Scientist: The target is DNA polymerase sigma from Methanoregula, possibly just one domain of it.

Target sequence: MTSDRVLDLFYTEAVPVIRRVFFPEKVLVFGSRVKGTALENSDIDVIIIADFFRDIPFVNRAALVMKSVPFNRHVDYLCYTPDEFERTKDRSLILRDAAAYAVNVTG

Starting binder sequence: MKERLKELLEKYEKDGNDLKAFKKFFKELEKNGYKISKSKYEKYYDEVQQIIDLNSDPEEQKKQIIELFEIKFQ

Predicted starting complex, target first:
Amino acid sequence: MTSDRVLDLFYTEAVPVIRRVFFPEKVLVFGSRVKGTALENSDIDVIIIADFFRDIPFVNRAALVMKSVPFNRHVDYLCYTPDEFERTKDRSLILRDAAAYAVNVTG
Amino acid sequence: MKERLKELLEKYEKDGNDLKAFKKFFKELEKNGYKISKSKYEKYYDEVQQIIDLNSDPEEQKKQIIELFEIKFQ
Repeated sequence: MTSDRVLDLFYTEAVPVIRRVFFPEKVLVFGSRVKGTALENSDIDVIIIADFFRDIPFVNRAALVMKSVPFNRHVDYLCYTPDEFERTKDRSLILRDAAAYAVNVTG
Repeated sequence: MKERLKELLEKYEKDGNDLKAFKKFFKELEKNGYKISKSKYEKYYDEVQQIIDLNSDPEEQKKQIIELFEIKFQ
């Protein structure tokens, strides 16, 4: 069942790799593709919450994920440790907005 | 385009990490042909705030913000 082909591919091809490499506590998908307002070329917006990131500077985490998780389209990753996510989820405008509709795909 | 981005980043590096400096940098990007949607602008601002919140050293903050913009715009 595919309401969005790009999301369906992400769920089947990328999420399993994210789980195996980063051992995330949570993986959330948000943004226009989840809200149903996406254009054909819209990015996928993803939040990864994992202890794995604790020794990696924030700015370097998205690139690490993209390098570790092949996918045929650009994905905007936001990566946090659990402690960081708890500290920032109510302060970040993006995370507050996403909280209303984000889909948990951790599996 | 790479050299122009480097010039803009050098100017940004001399500014602070505040909203005024952020807005100035993005206005310069737009003048130089970068097309940045409102949603992307807000996302980048939020990521800058995360870098600031997660690091206590102002020099490290600026270094990571510069690296972020290089990643996003090169």

Colleague: Every structure and outcome here is a computed prediction, not a laboratory measurement.

Scientist: The first step changes the binder's lysine 43 to phenylalanine and leucine 68 to phenylalanine. Would that improve predicted binding?

Colleague: No, it's a setback. Neither design has a reliable bound pose, so contacts can't explain why. We keep the start.

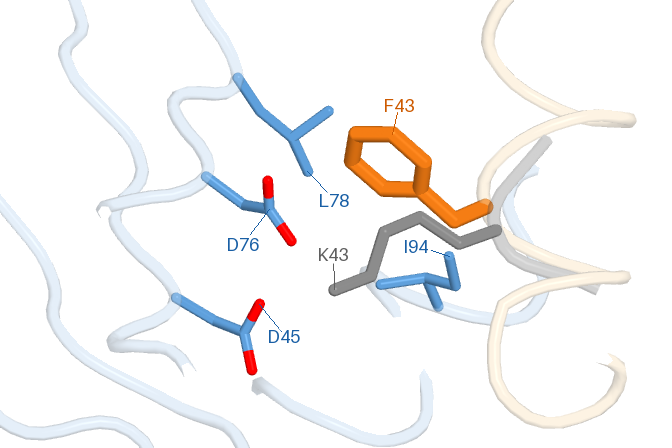
Lysine 43 to phenylalanine near the target's Asp45, Asp76, Leu78 and Ile94, with the old side chain gray, the new orange and target residues blue. These views use one predicted model apiece and draw its polar contacts as dashes; a bond that most other predictions lack is treated as absent in the text.

Scientist: Take leucine 9 to valine, glutamate 42 to phenylalanine, lysine 43 to arginine and glutamate 47 to leucine. True or false: predicted binding weakens.

Colleague: False; it's far tighter, and this becomes the best design so far. A credible pose appears. On the binder's third helix, Arg43 grazes the target's Asp45, Asp76 and Ile94, while Leu47 brushes its Leu78 and Ile94. Leucine plausibly suits that greasy patch better than charged glutamate. Val9 and Phe42 make no lasting contact, but no edit can be credited alone.

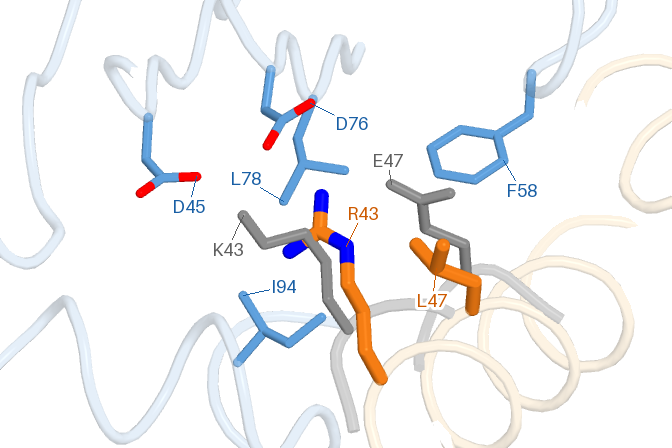
Lysine 43 to arginine and glutamate 47 to leucine, near the target's Asp45, Asp76, Leu78 and Ile94.

Scientist: Would glutamine 50 to threonine, isoleucine 51 to glycine and aspartate 53 to asparagine leave predicted binding unaffected?

Colleague: No, it drops sharply, with no dependable pose. Along the third helix, Gln50 hydrogen-bonded to the target's Tyr80 and Ser92, Ile51 rested against its Phe58 and Val59, and Asp53 paired with its Arg91. Threonine's shorter reach and glycine's missing side chain may both hurt.

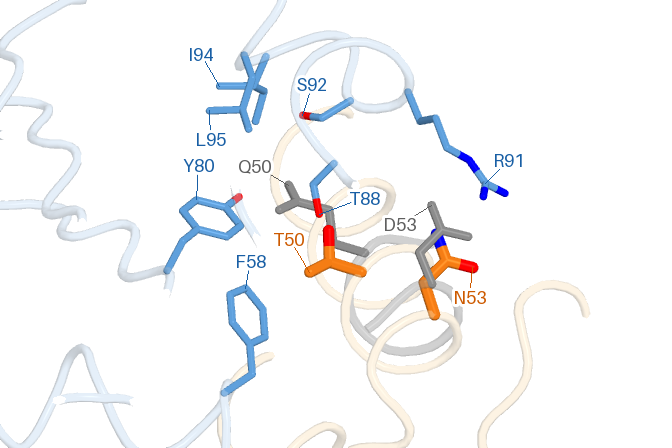
Glutamine 50 to threonine and aspartate 53 to asparagine, near the target's Tyr80, Arg91 and Ser92.

Scientist: Characterise the predicted outcome of aspartate 46 to valine, leucine 54 to phenylalanine and glutamate 67 to tyrosine.

Colleague: Severely impaired binding, and no trustworthy pose. Asp46, also on the third helix, hydrogen-bonded to the target's Ser92 and Leu93 backbone, which valine's side chain cannot do. Leu54 lay against the target's Phe58, Tyr80 and Glu84, and Glu67, on the fourth helix, against its Val59. Rings may crowd those spots.

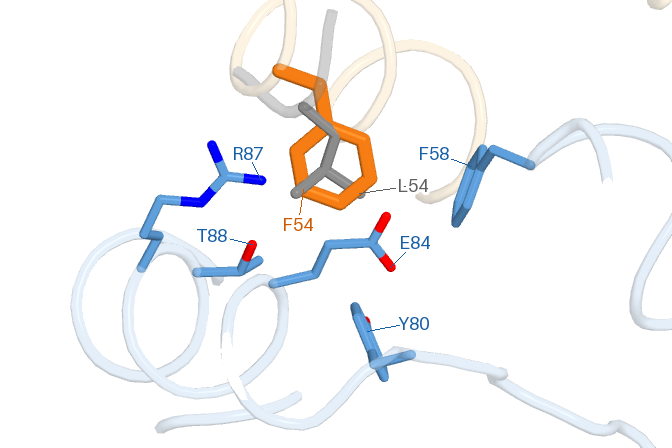
Leucine 54 to phenylalanine, near the target's Phe58, Tyr80 and Glu84.

Scientist: Would aspartate 46 to asparagine with leucine 68 to isoleucine improve on the best design so far?

Colleague: No, it's a large predicted setback, leaving the pose uncertain. Leu68 only skimmed the target's Val59, so I suspect position 46. Asparagine keeps the shape but loses the charge, which may strengthen those hydrogen bonds.

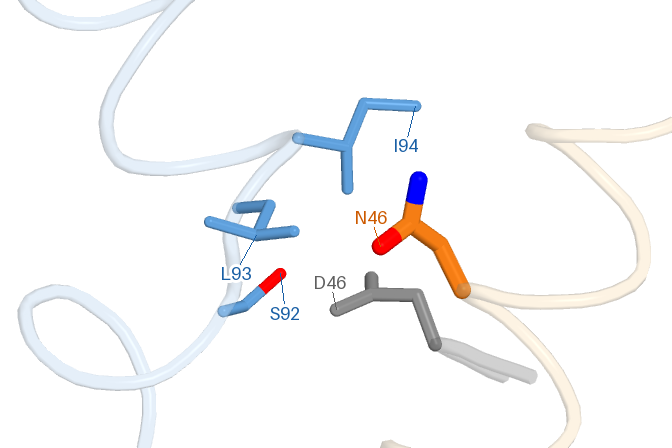
Aspartate 46 to asparagine, near the target's Ser92, Leu93 and Ile94.

Scientist: True or false: aspartate 46 to tryptophan, glutamine 50 to phenylalanine and leucine 68 to methionine weaken predicted binding.

Colleague: True, greatly, and no convincing pose remains. Both binder residues that hydrogen-bonded to the target's Ser92 become bulky rings, probably poor partners for its small hydroxyl.

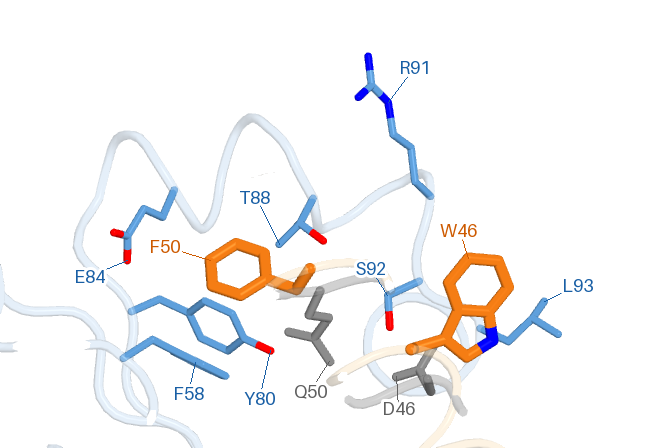
Glutamine 50 to phenylalanine and aspartate 46 to tryptophan, near the target's Tyr80, Ser92 and Leu93.

Scientist: Would aspartate 46 to glycine with leucine 47 to methionine leave predicted binding unaffected?

Colleague: No, it drops, though the pose survives. Gly46 loses aspartate's hydrogen bonds and just grazes the target's Ile94, while Met47 adds a faint touch on its Phe58. The binder's Gln50 shifts its bond from the target's Ser92 to Thr88, and Lys40 gains salt bridges to the target's Asp43 and Asp76. Those apparently don't compensate.

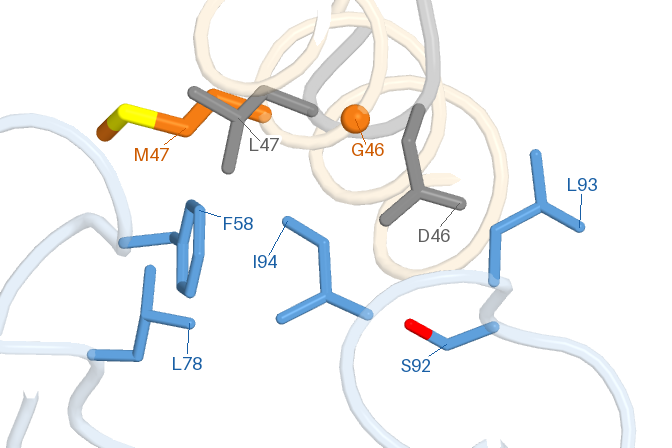
Aspartate 46 to glycine and leucine 47 to methionine, near the target's Phe58, Ser92 and Ile94.

Scientist: Characterise the predicted outcome of arginine 43 to alanine, leucine 54 to glutamate and glutamate 60 to phenylalanine.

Colleague: Heavily impaired binding, without a settled pose. Arg43 made only light contacts, as did Glu60 with the target's Pro57. The likelier problem is Glu54, which would put negative charge beside the target's Phe58 and acidic Glu84.

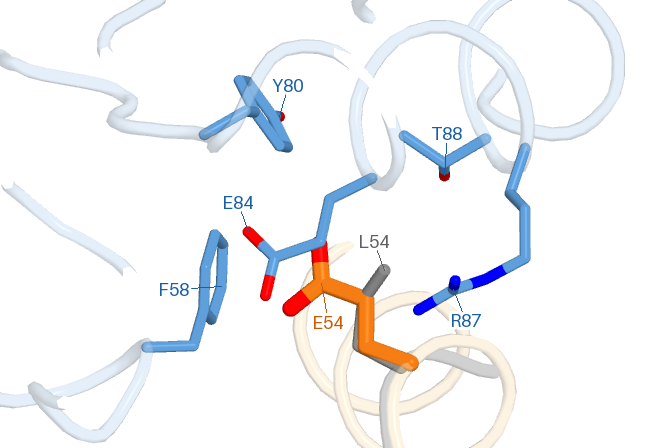
Leucine 54 to glutamate, laid onto the earlier design's pose, near the target's Phe58, Tyr80 and Glu84.

Scientist: Would glutamine 50 to phenylalanine, isoleucine 51 to tryptophan, glutamate 67 to methionine and isoleucine 71 to leucine improve predicted binding?

Colleague: No, it's a major setback, with no reliable pose. The binder's Ile51, Glu67 and, faintly, Ile71 all met the target's Val59. Tryptophan may be too large there, and Phe50 again gives up glutamine's hydrogen bonds.

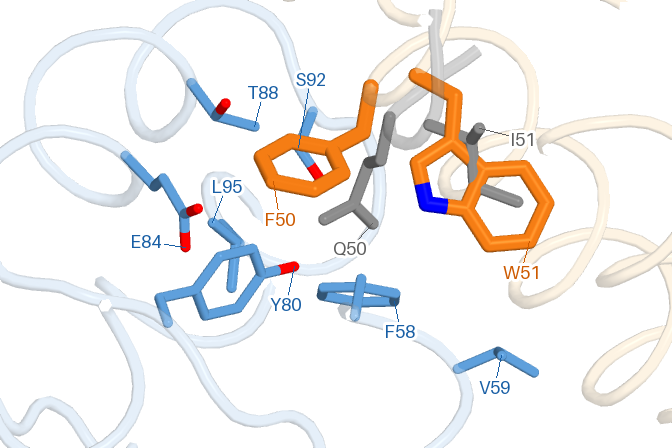
Glutamine 50 to phenylalanine and isoleucine 51 to tryptophan, near the target's Phe58, Val59, Tyr80 and Ser92.

Scientist: True or false: aspartate 53 to glutamate with leucine 54 to proline weakens predicted binding.

Colleague: True, by a lot. Glu53 trades a salt bridge with the target's Arg91 for one with Arg87. Pro54 loses leucine's packing, and the binder's Ile51 leaves the target's Phe58. Proline probably distorts the third helix.

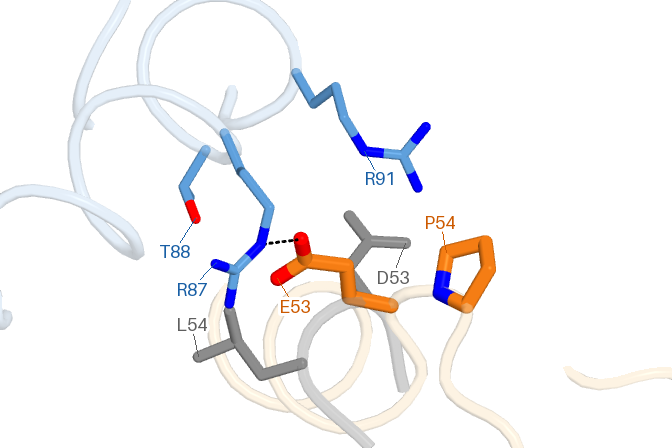
Leucine 54 to proline and aspartate 53 to glutamate, with the old binder laid onto the new pose, near the target's Arg87, Thr88 and Arg91.

Scientist: Would arginine 43 to isoleucine, aspartate 46 to glutamine and leucine 54 to isoleucine leave predicted binding unaffected?

Colleague: No, it falls steeply and the pose becomes doubtful. Two charges vanish, including Asp46's beside the target's Ser92. Isoleucine, branching nearer the backbone, may also fit the target's Phe58 less well than Leu54 did.

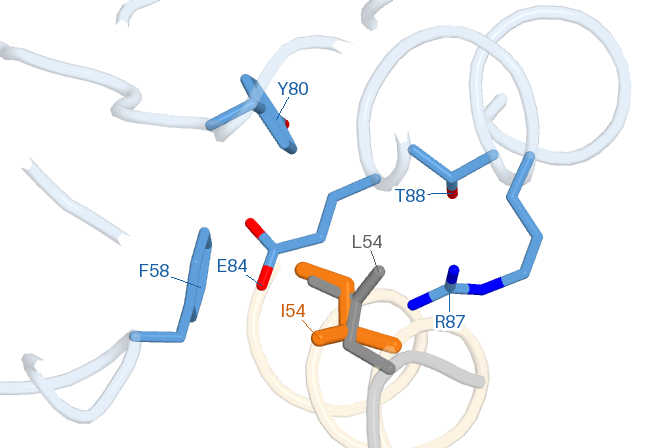
Leucine 54 to isoleucine, near the target's Phe58, Tyr80 and Glu84.

Scientist: Characterise the predicted outcome of aspartate 46 to serine, isoleucine 51 to arginine, glutamine 64 to isoleucine and leucine 68 to threonine.

Colleague: Badly impaired binding, with no credible pose. Serine may be too short to replace Asp46's bonds, and Arg51 brings charge to the target's hydrophobic Phe58 and Val59. The fourth-helix edits also alter residues touching Val59, so the blame can't be divided.

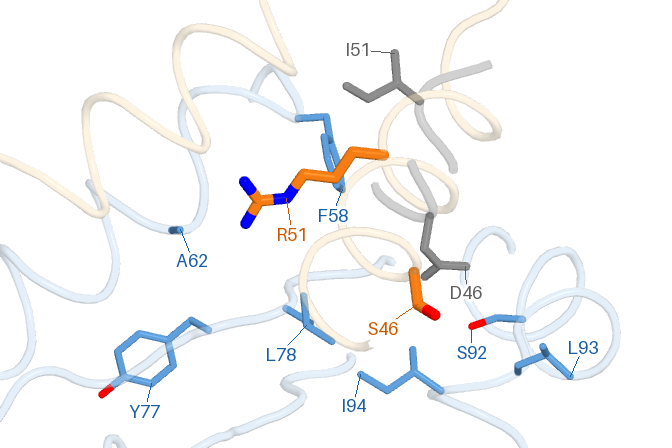
Aspartate 46 to serine and isoleucine 51 to arginine, near the target's Phe58, Ser92 and Leu93.

Scientist: Would arginine 43 to histidine with glutamine 64 to asparagine improve predicted binding?

Colleague: No, a setback. His43 still brushes the target's Ile94 but misses its Asp45 and Asp76, and Asn64 only skims the target's Val59, where glutamine packed. Both replacements are shorter, so reach seems to matter.

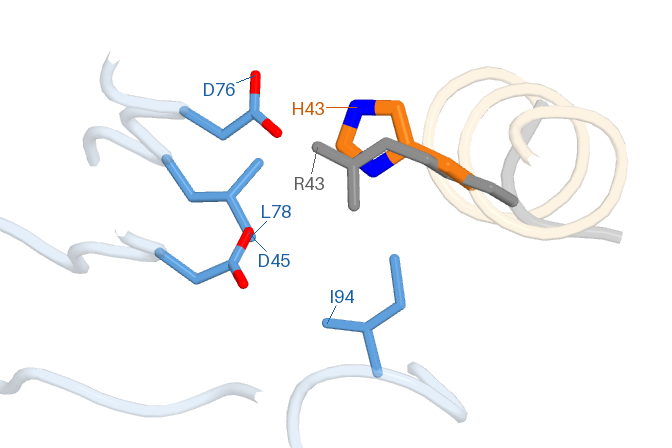
Arginine 43 to histidine, near the target's Asp45, Asp76 and Ile94.

Scientist: True or false: aspartate 53 to glycine with leucine 68 to phenylalanine weakens predicted binding.

Colleague: False; it tightens, and this is now the best design so far. Gly53 gives up the salt bridge to the target's Arg91, so that pairing looks dispensable. Phe68 grazes the target's Val59 as leucine did. The binder's Gln50 gains packing against the target's Thr88, while Asp46 loses some against Leu93. These shifts don't clearly explain the gain.

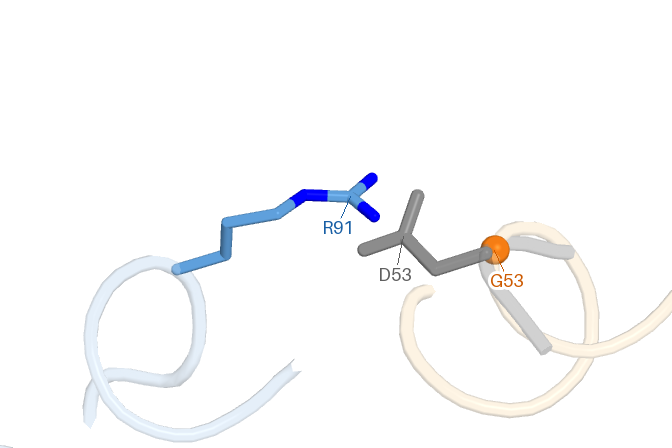
Aspartate 53 to glycine, near the target's Arg91.

Scientist: Would lysine 11 to glutamine, tyrosine 34 to phenylalanine and phenylalanine 73 to glutamine leave predicted binding unaffected?

Colleague: No, it rises, and we carry all three forward. These positions, in the binder's first helix, a loop and its fourth helix, have no steady target contact before or after. Any benefit may come through the binder's own fold.

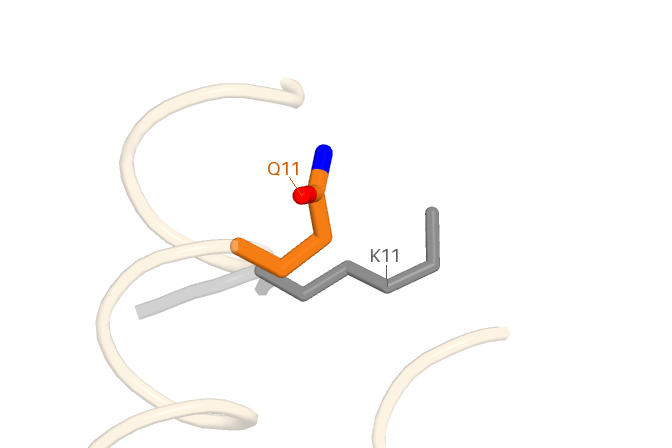
Lysine 11 to glutamine, with no target residue close enough to draw.

Scientist: Characterise the predicted outcome of asparagine 17 to lysine with serine 39 to lysine.

Colleague: Essentially unchanged binding, so neither is kept. Both sit in binder loops without lasting target contact. The binder's Gln64 gains a hydrogen bond to the target's Phe58 backbone, to no evident benefit.

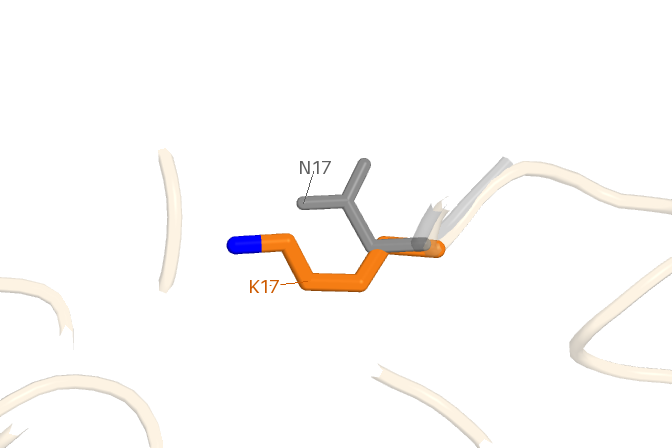
Asparagine 17 to lysine, with no target residue close enough to draw.

Scientist: Would aspartate 46 to tyrosine, leucine 47 to tyrosine and glutamate 67 to alanine improve predicted binding?

Colleague: No, it's a large setback, leaving no dependable pose. Asp46 and Leu47 both nestled against the target's Ile94, where two tyrosines may not fit. Alanine also shortens the side chain that met the target's Val59.

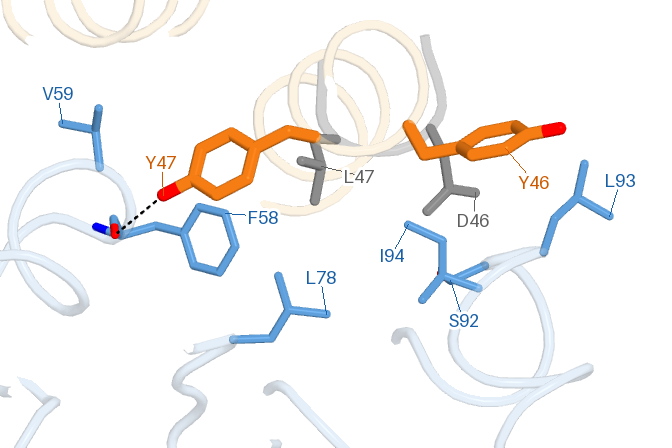
Aspartate 46 to tyrosine and leucine 47 to tyrosine, near the target's Ser92, Leu93 and Ile94.

Scientist: True or false: glutamine 64 to leucine with glutamate 67 to isoleucine weakens predicted binding.

Colleague: True. Both still lie against the target's Val59, now joined by the binder's Phe68. However, position 64 loses the target's Pro57, and the binder's Leu54 leaves its Phe58. A greasier surface around Val59 apparently isn't enough.

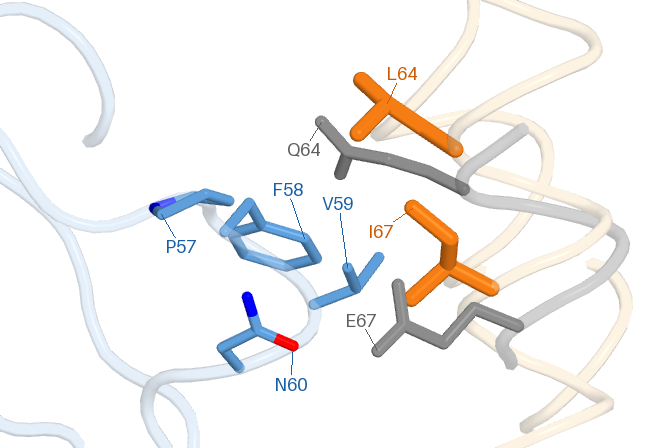
Glutamine 64 to leucine and glutamate 67 to isoleucine, near the target's Pro57, Phe58 and Val59.

Scientist: Which design comes out best overall?

Colleague: The one combining the edits from steps two, fourteen and fifteen. It has a confident modelled interface and is predicted to bind far better than the start.

Its sequence: MKERLKELVEQYEKDGNDLKAFKKFFKELEKNGFKISKSKYFRYYDLVQQIIGLNSDPEEQKKQIIEFFEIKQQ

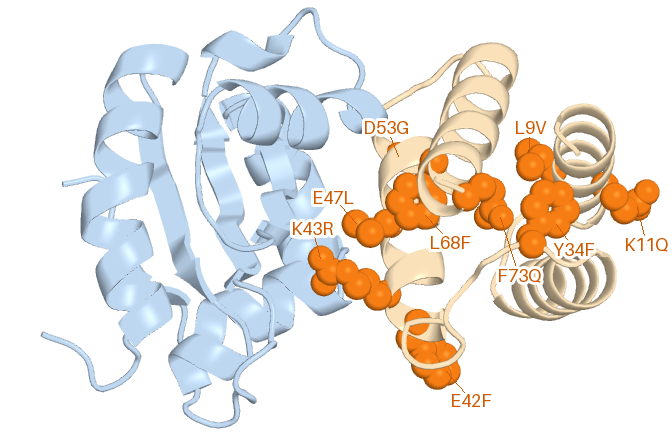
The whole final complex, target pale blue and binder pale orange, with side chains that differ from the start as orange spheres.

Scientist: What does this target want from a binder?

Colleague: The predictions favor a third helix combining polar anchors with medium-sized hydrophobic side chains. Asp46 hydrogen-bonds to the target's Ser92 and Leu93 backbone, Gln50 bonds to its Tyr80 and Ser92, and long, positive Arg43 forms a salt bridge with its Asp45. Leu47 covers the target's Ile94, Ile51 its Phe58 and Val59, and Leu54 its Phe58 and Glu84. On the fourth helix, long polar Gln64 and Glu67 lie against the target's Val59.

The predictions disfavor replacing Asp46 or Gln50, putting rings or charges at binder positions 51 and 54, introducing proline at 54, and shortening 43 and 64. Since edits always came in groups, these preferences remain inferences.